The starting design was a 67-residue minibinder that lay against glia maturation factor from jawed vertebrates (Gnathostomata), using its first two helices.

Target sequence: IESLVVCDVDEDLVKKLKEFRFRKETNNAAIVMKIDKDKQLVILDEEHEDISPDDLKDELPERQPRYPLNEQPYQHDDGRVSYPLCFIFSSPVGCRPEQQMMYAGSKNKLVQTVQLTKVFEIRNTEDLTEEWLREKLGFFR

Starting design: SREEFERYIKIFYEIYRNIIREIEEGGERAEEDRRELRELIEYAVKFLRERGYDITEEELLEELRRQ

Predicted starting complex, target first:
Amino acid sequence: IESLVVCDVDEDLVKKLKEFRFRKETNNAAIVMKIDKDKQLVILDEEHEDISPDDLKDELPERQPRYPLNEQPYQHDDGRVSYPLCFIFSSPVGCRPEQQMMYAGSKNKLVQTVQLTKVFEIRNTEDLTEEWLREKLGFFR
Amino acid sequence: SREEFERYIKIFYEIYRNIIREIEEGGERAEEDRRELRELIEYAVKFLRERGYDITEEELLEELRRQ
């Protein structure tokens, strides 16, 4: 049981992620995902409609890993607006090694399942801010 | 298998490098980071031995530093 480091993605979560990816709303939104150790599955933890990145960080546990997926409007220099999906691996200092192993090992399968391209990591939930995301997104231009 | 071992080492390395980076940045959490590093190494040795990989803490640290 403790030997499994790559968890499958719950089928209901896959459906939810597809709906989230193709949402038509133009506000900030987020889905937070977690691993259910007993089921050895990546499952939905929380959904947040109309939440800023700065508020989202307060919803993350300080001592447990999570996978927030954030969508926010991004205005380009030419006036275009896009809605990038940002996958964030939150692995705060103080997490148990078993949890860290499961989340680190399962990250790529989850990212590939949803075909996400903007993948970031934080080691302190306070690092999740709108400014930080804008900086990271600026590198992709 | 060797492929399996290398897969585990890469996962442990991903965690290890993040802890080391914070220790090197010299934050307020240096003591907590060092404790987390010890816990990771102890867990990783146990994890690998349970799967038949005979490895010491020194050997694991060498593998991680070579990544």

On binder helix 1, I11, F12 and I15 covered a target helix at Q100, M101, A104 and G105, while E14, N18 and E22 faced the target's charged K107, E121 and R123. On binder helix 2, E36 engaged target V93, G94, Q100 and R123, and Y43 and F47 both met target M101. All structures and effects on binding described here were computed, and only experiments could confirm them. Each mutant was compared with the incumbent, the best design up to that point.

## Mutant 1: Y53F

Y53F was predicted to be harmless but no help, and was not retained. This binder loop position made no lasting contact with the target, with or without its hydroxyl. Elsewhere, binder E14 lost its salt bridge to target K107 at no evident cost.

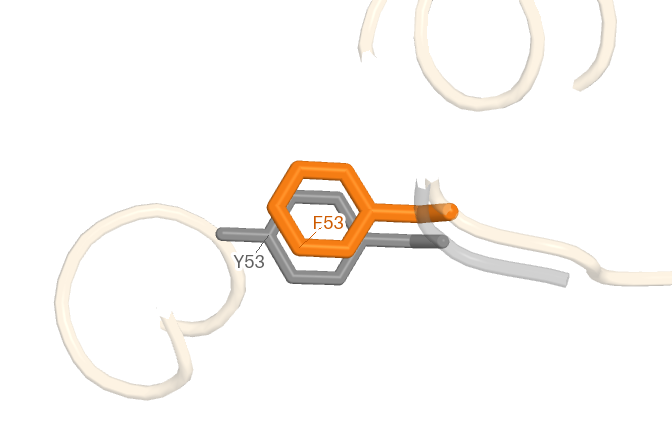
Y53F is shown with the old side chain in gray and the new in orange; target residues, blue in the close-ups, are here too distant to appear. Only one of the repeated predictions is pictured each time, with dashes for its possible hydrogen bonds; a bond that most other predictions lack is treated as absent in the text.

## Mutant 2: E22Q

Predicted binding was essentially unchanged by E22Q, so the incumbent stood. The glutamate on helix 1 had rested against target R123, whereas glutamine hydrogen-bonded to that arginine and reached target V93. A neutral amide thus fitted without offering an advantage.

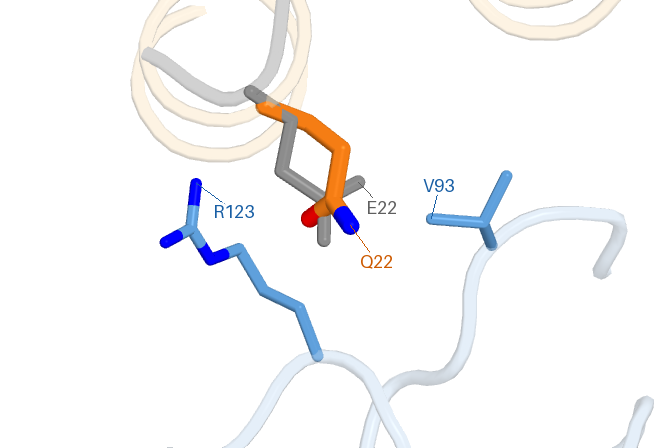
E22Q is shown with target V93 and R123.

## Mutant 3: E14F and E32S

Together, E14F and E32S had a neutral predicted effect and were set aside. On helix 1, E14 had formed a salt bridge with target K107 but sat near the like-charged target E121. Phenylalanine lay against both, as well as target F89 and A104, and binder R17 gained a salt bridge to E121. On helix 2, the short serine gave up E32's contact with target V93. Gains and losses may have cancelled.

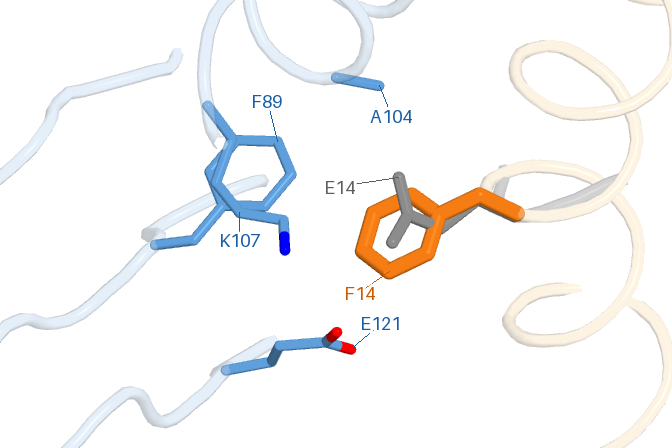
E14F is shown among target F89, A104, K107 and E121.

## Mutant 4: N18Y

N18Y was predicted to weaken binding and was discarded. The asparagine on helix 1 had hydrogen-bonded to target E121 and touched target R123. The mutant could not be placed reliably, so its contacts were unknown, but an aromatic ring may have been too bulky for this site.

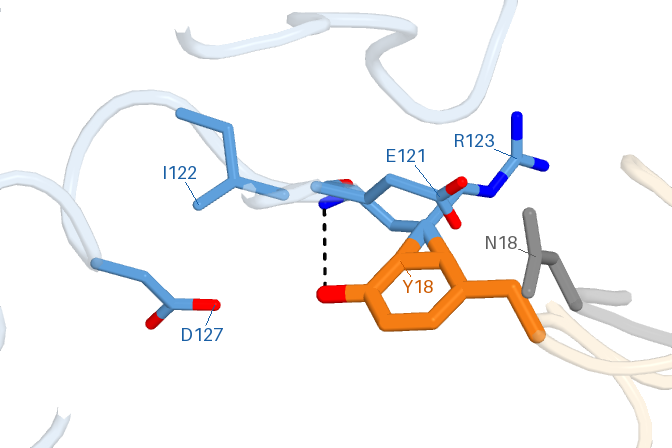
N18Y is shown near target E121, I122, R123 and D127.

## Mutant 5: E36D and R51P

The predicted effect of E36D with R51P, both in helix 2, was negative, and neither was kept. E36 had touched target V93, hydrogen-bonded to Q100 and the G94 backbone, and formed a salt bridge with R123. R51 had hydrogen-bonded to target S3. No dependable binding mode emerged. Aspartate may have fallen short of its partners, or proline may have distorted the helix end.

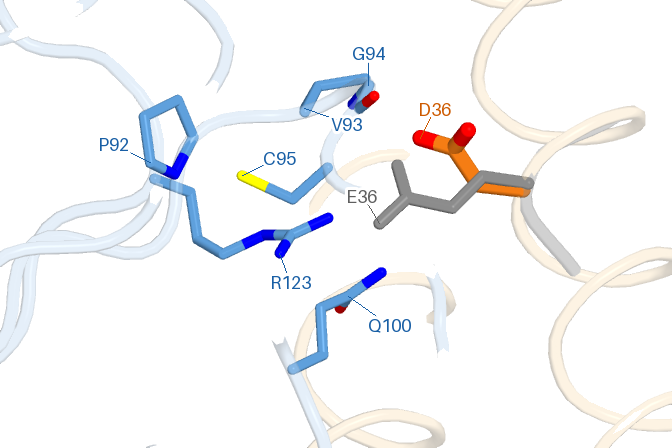
E36D, overlaid on the earlier design's pose, is shown with target P92, V93, G94, C95, Q100 and R123.

## Mutant 6: E22D

E22D was predicted to strengthen binding, and this mutant became the incumbent. Aspartate kept the glutamate's contact with target R123 and added a salt bridge to it. Since glutamine had made no difference here, the benefit probably came from holding a negative charge on a shorter side chain, better placed to meet the arginine.

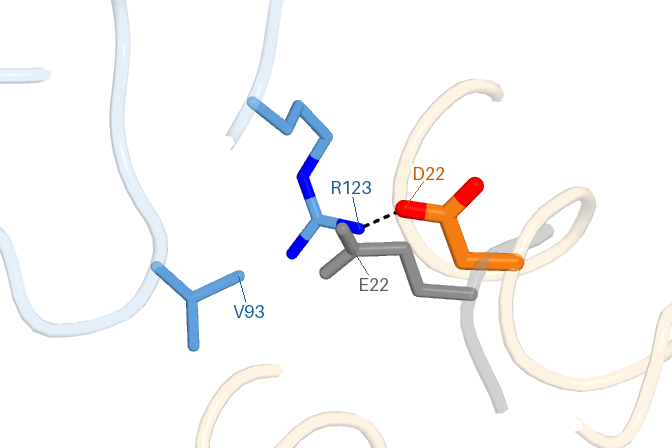
E22D is shown beside target V93 and R123.

## Mutant 7: R29M

The R29M mutant was inferior by the score and was dropped. The arginine, in the loop between the binder helices, had only grazed target N124, and methionine found no stable partner. So marginal a contact did not readily explain the loss.

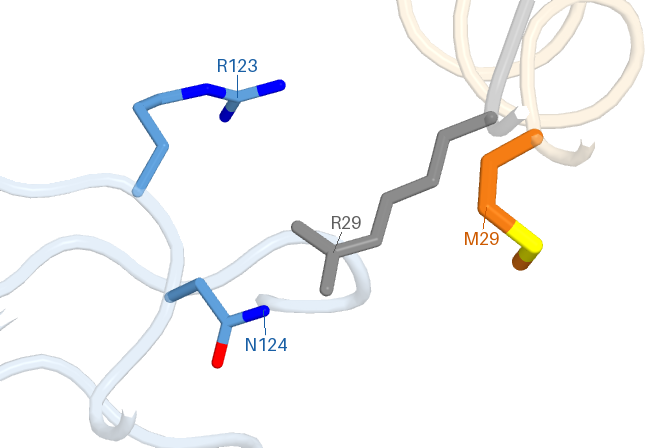
R29M is shown with target R123 and N124.

## Mutant 8: I11M

I11M was predicted to impair binding severely, leaving the incumbent in place. From helix 1, isoleucine had nestled against target M101, A104 and G105, whereas the mutant had no reliable placement. Alanine and glycine leave a shallow patch on a helix surface, which a compact, branched side chain plausibly filled better than a longer, flexible one.

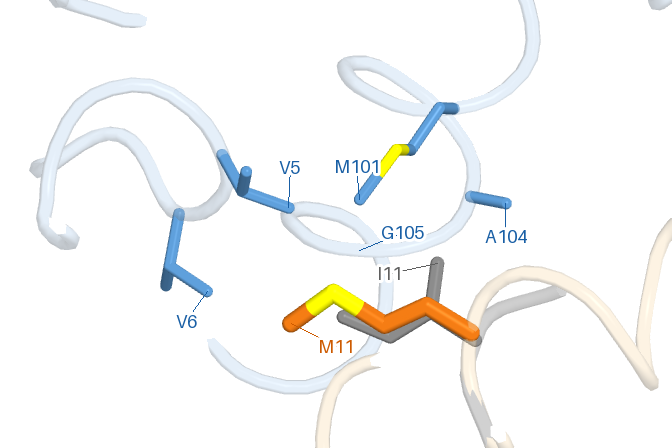
I11M is shown facing target V5, V6, M101, A104 and G105.

## Mutant 9: F12D and E39I

Combining F12D with E39I was predicted to be very harmful, and both were rejected. F12 on helix 1 had leaned on target M101, while E39 on helix 2 had merely brushed target P97. The mutant's position on the target was uncertain. A carboxylate beside a hydrophobic methionine was a plausible cause, although neither substitution was tested alone.

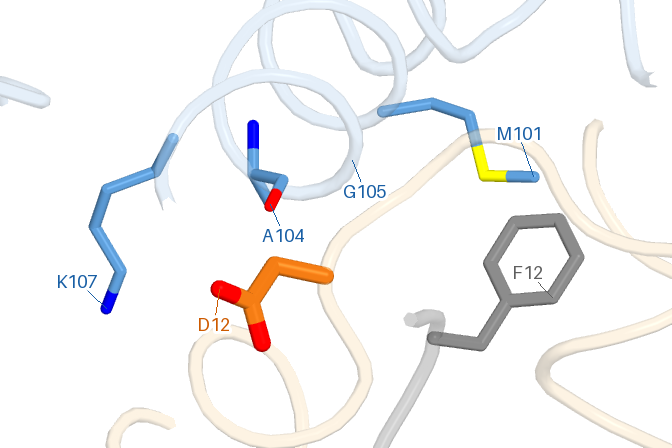
F12D, overlaid on the earlier design's pose, is shown with target M101, A104, G105 and K107.

## Mutant 10: I15W

I15W had a negative predicted effect and was not carried forward. This helix 1 isoleucine had contacted target Q100 and A104; tryptophan kept Q100 but exchanged A104 for P97. Binder I11 also lost target A104, binder F47 lost target V5, and binder D22 lost its salt bridge to target R123. These scattered losses suggested that the large ring shifted the binder's seating.

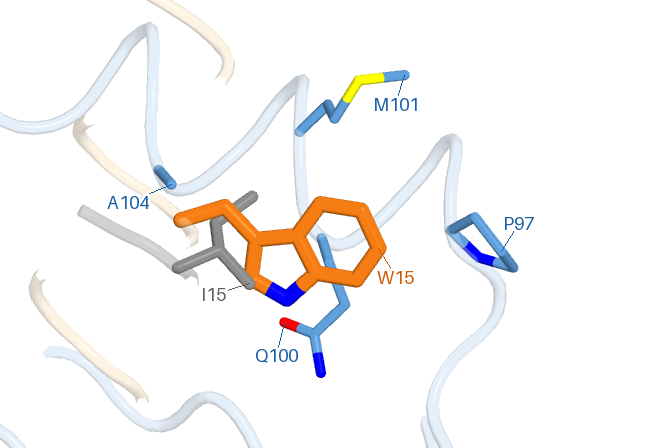
I15W is shown against target P97, Q100, M101 and A104.

## Mutant 11: I11F

I11F was predicted to weaken binding greatly and was discarded. The isoleucine's fit against target M101, A104 and G105 gave way to a complex that could not be modelled with confidence. As with methionine, hydrophobicity alone was insufficient, pointing to a requirement for size and shape.

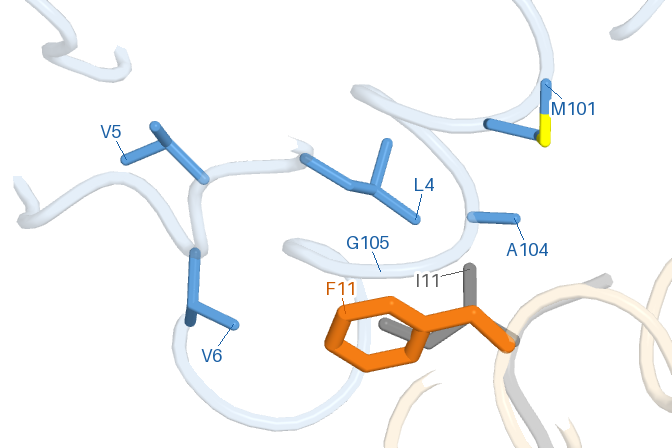
I11F is shown with target L4, V5, V6, M101, A104 and G105.

## Mutant 12: N18P and Y43F

N18P and Y43F were jointly predicted to improve binding, and both entered the incumbent. Proline lost the asparagine's hydrogen bond to target E121 but lay against E121 and R123. On helix 2, phenylalanine kept the tyrosine's contacts with target P97 and E98 and restored one with target M101, which binder I15 now also reached. Closer nonpolar packing may have been responsible, but neither substitution could be credited separately. Proline usually strains a helix, so its acceptance here should not be generalized.

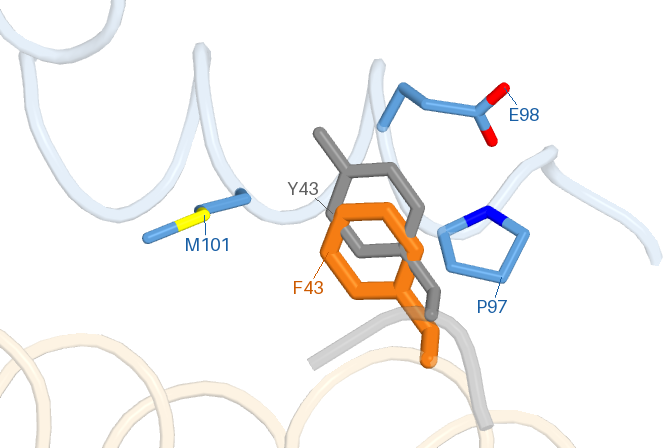
Y43F is shown against target P97, E98 and M101.

## Mutant 13: D33V

D33V was predicted to be helpful and was adopted. This helix 2 position traded a salt bridge with target R123 for nonpolar contact with target V93, which binder R29 also now touched. Binder E14 lost its salt bridge to target K107, binder R17 no longer sat near that like charge, and binder I19 lost contact with R123. With binder D22 and E36 already paired to R123, covering V93 may have been worth more than another carboxylate.

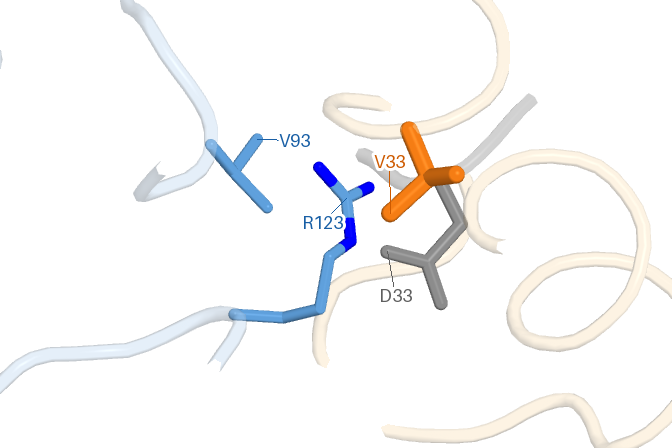
D33V is shown with target V93 and R123.

## Mutant 14: E36Q and F43Y

The mutant carrying E36Q and F43Y was inferior by the score, so the incumbent remained. Glutamine still touched target V93, but lost the hydrogen bond to target Q100 and held target R123 by a hydrogen bond instead of a salt bridge. Tyrosine preserved the contacts with target P97, E98 and M101, although binder Y8 lost M101. The missing charge offered a likely explanation, but a cost from the hydroxyl could not be excluded.

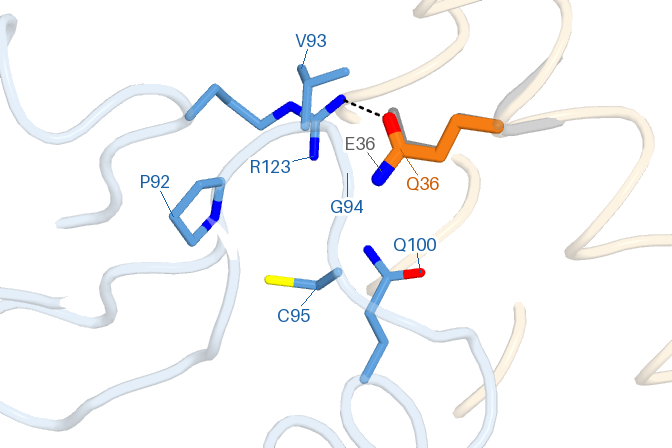
E36Q is shown among target P92, V93, G94, C95, Q100 and R123.

## Mutant 15: R7A

For R7A the predicted effect was positive, and the substitution was kept. The arginine on helix 1 had no persistent partner, while alanine lightly touched target I1. Binder R51 gained a salt bridge to target E2, and binder Y8 lost contact with target M101. The smaller side chain may have made room for the target's N-terminus.

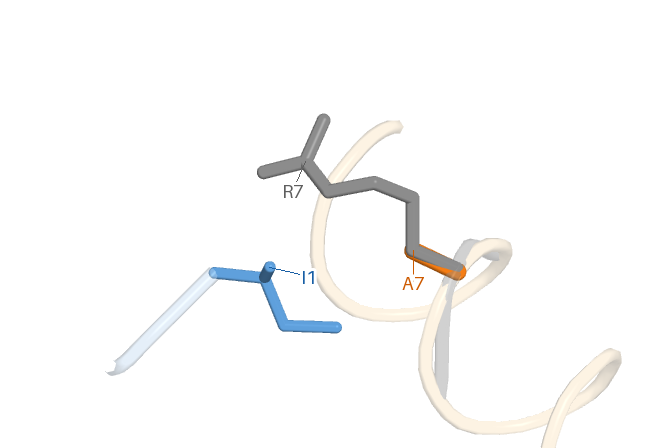
R7A is shown next to target I1.

## Mutant 16: E4I and D54N

With E4I and D54N, the design was superior by the score and replaced the incumbent. Neither position, in helix 1 and a loop respectively, held a stable target contact before or after. The only new feature placed binder R29 near the like-charged target R63, so the contacts did not account for the gain.

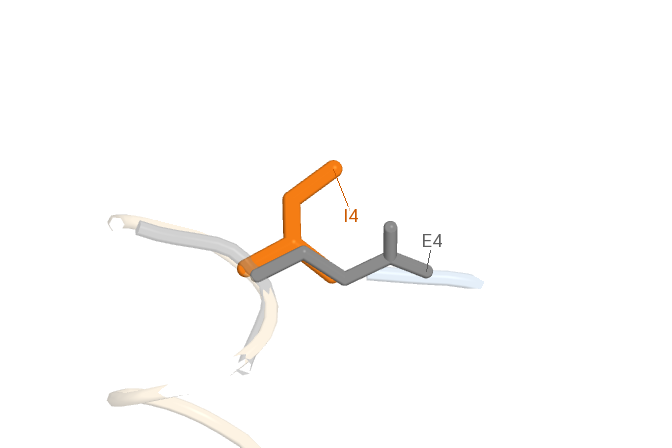
E4I is shown with no target residue near enough to draw.

## Mutant 17: I11Q and E36I

I11Q with E36I was predicted to impair binding sharply, and the pair was rejected. I11 had covered target A104 and G105, while E36 had touched target V93 and made polar bonds to Q100 and R123. No trustworthy complex was obtained. Either mismatch could have contributed: an amide on a nonpolar patch, or a hydrocarbon facing polar partners.

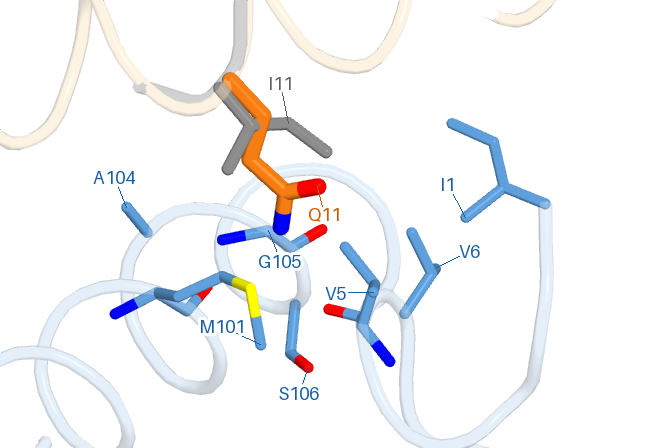
I11Q, overlaid on the earlier design's pose, is shown with target I1, V5, V6, M101, A104, G105 and S106.

## Mutant 18: V33Y

V33Y left predicted binding about the same and was not adopted. In the incumbent, valine by now only skimmed target R123. Tyrosine reached target V93, but binder R29 lost that contact and its proximity to target R63, and binder A7 lost target I1. The position appeared to tolerate uncharged side chains of quite different sizes.

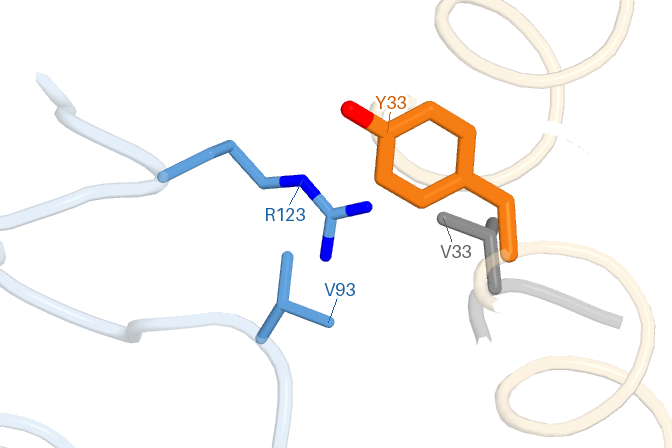
V33Y is shown beside target V93 and R123.

## The final design and the target's preferences

The best design overall was: SREIFEAYIKIFYEIYRPIIRDIEEGGERAEEVRRELRELIEFAVKFLRERGYNITEEELLEELRRQ

It carried E4I, R7A, N18P, E22D, D33V, Y43F and D54N. It was far superior to the starting design by the score, and its interface was modelled with confidence.

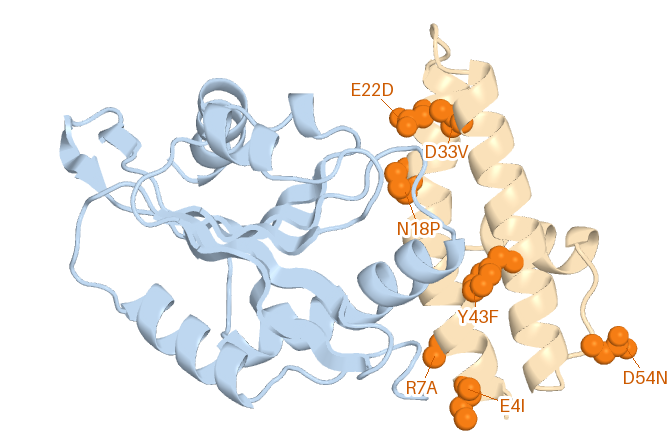
The final complex is shown with the target in pale blue, the binder in pale orange and the side chains that differ from the start as orange spheres.

The predictions favored closely fitted nonpolar side chains over the target helix from P97 to G105. Binder I11 covered target A104 and G105, while binder F12, I15, F43 and F47 surrounded target M101. Isoleucine was preferred to methionine or phenylalanine at position 11, and to tryptophan at 15.

Around target R123, they favored acidic binder residues of suitable reach, aspartate at 22 and glutamate at 36, with valine or tyrosine rather than another acid at 33. At the binder's edges, they favored a small residue at 7, near the target's N-terminus, and keeping arginine at 29. Proline at 18 and phenylalanine at 43 were supported only as a pair, as were isoleucine at 4 and asparagine at 54.

The predictions argued most clearly against reshaping binder position 11 or adding aromatic bulk at 15 or 18. They also disfavored every mutant that put an acid at 12 or replaced E36, although that evidence came only from paired substitutions.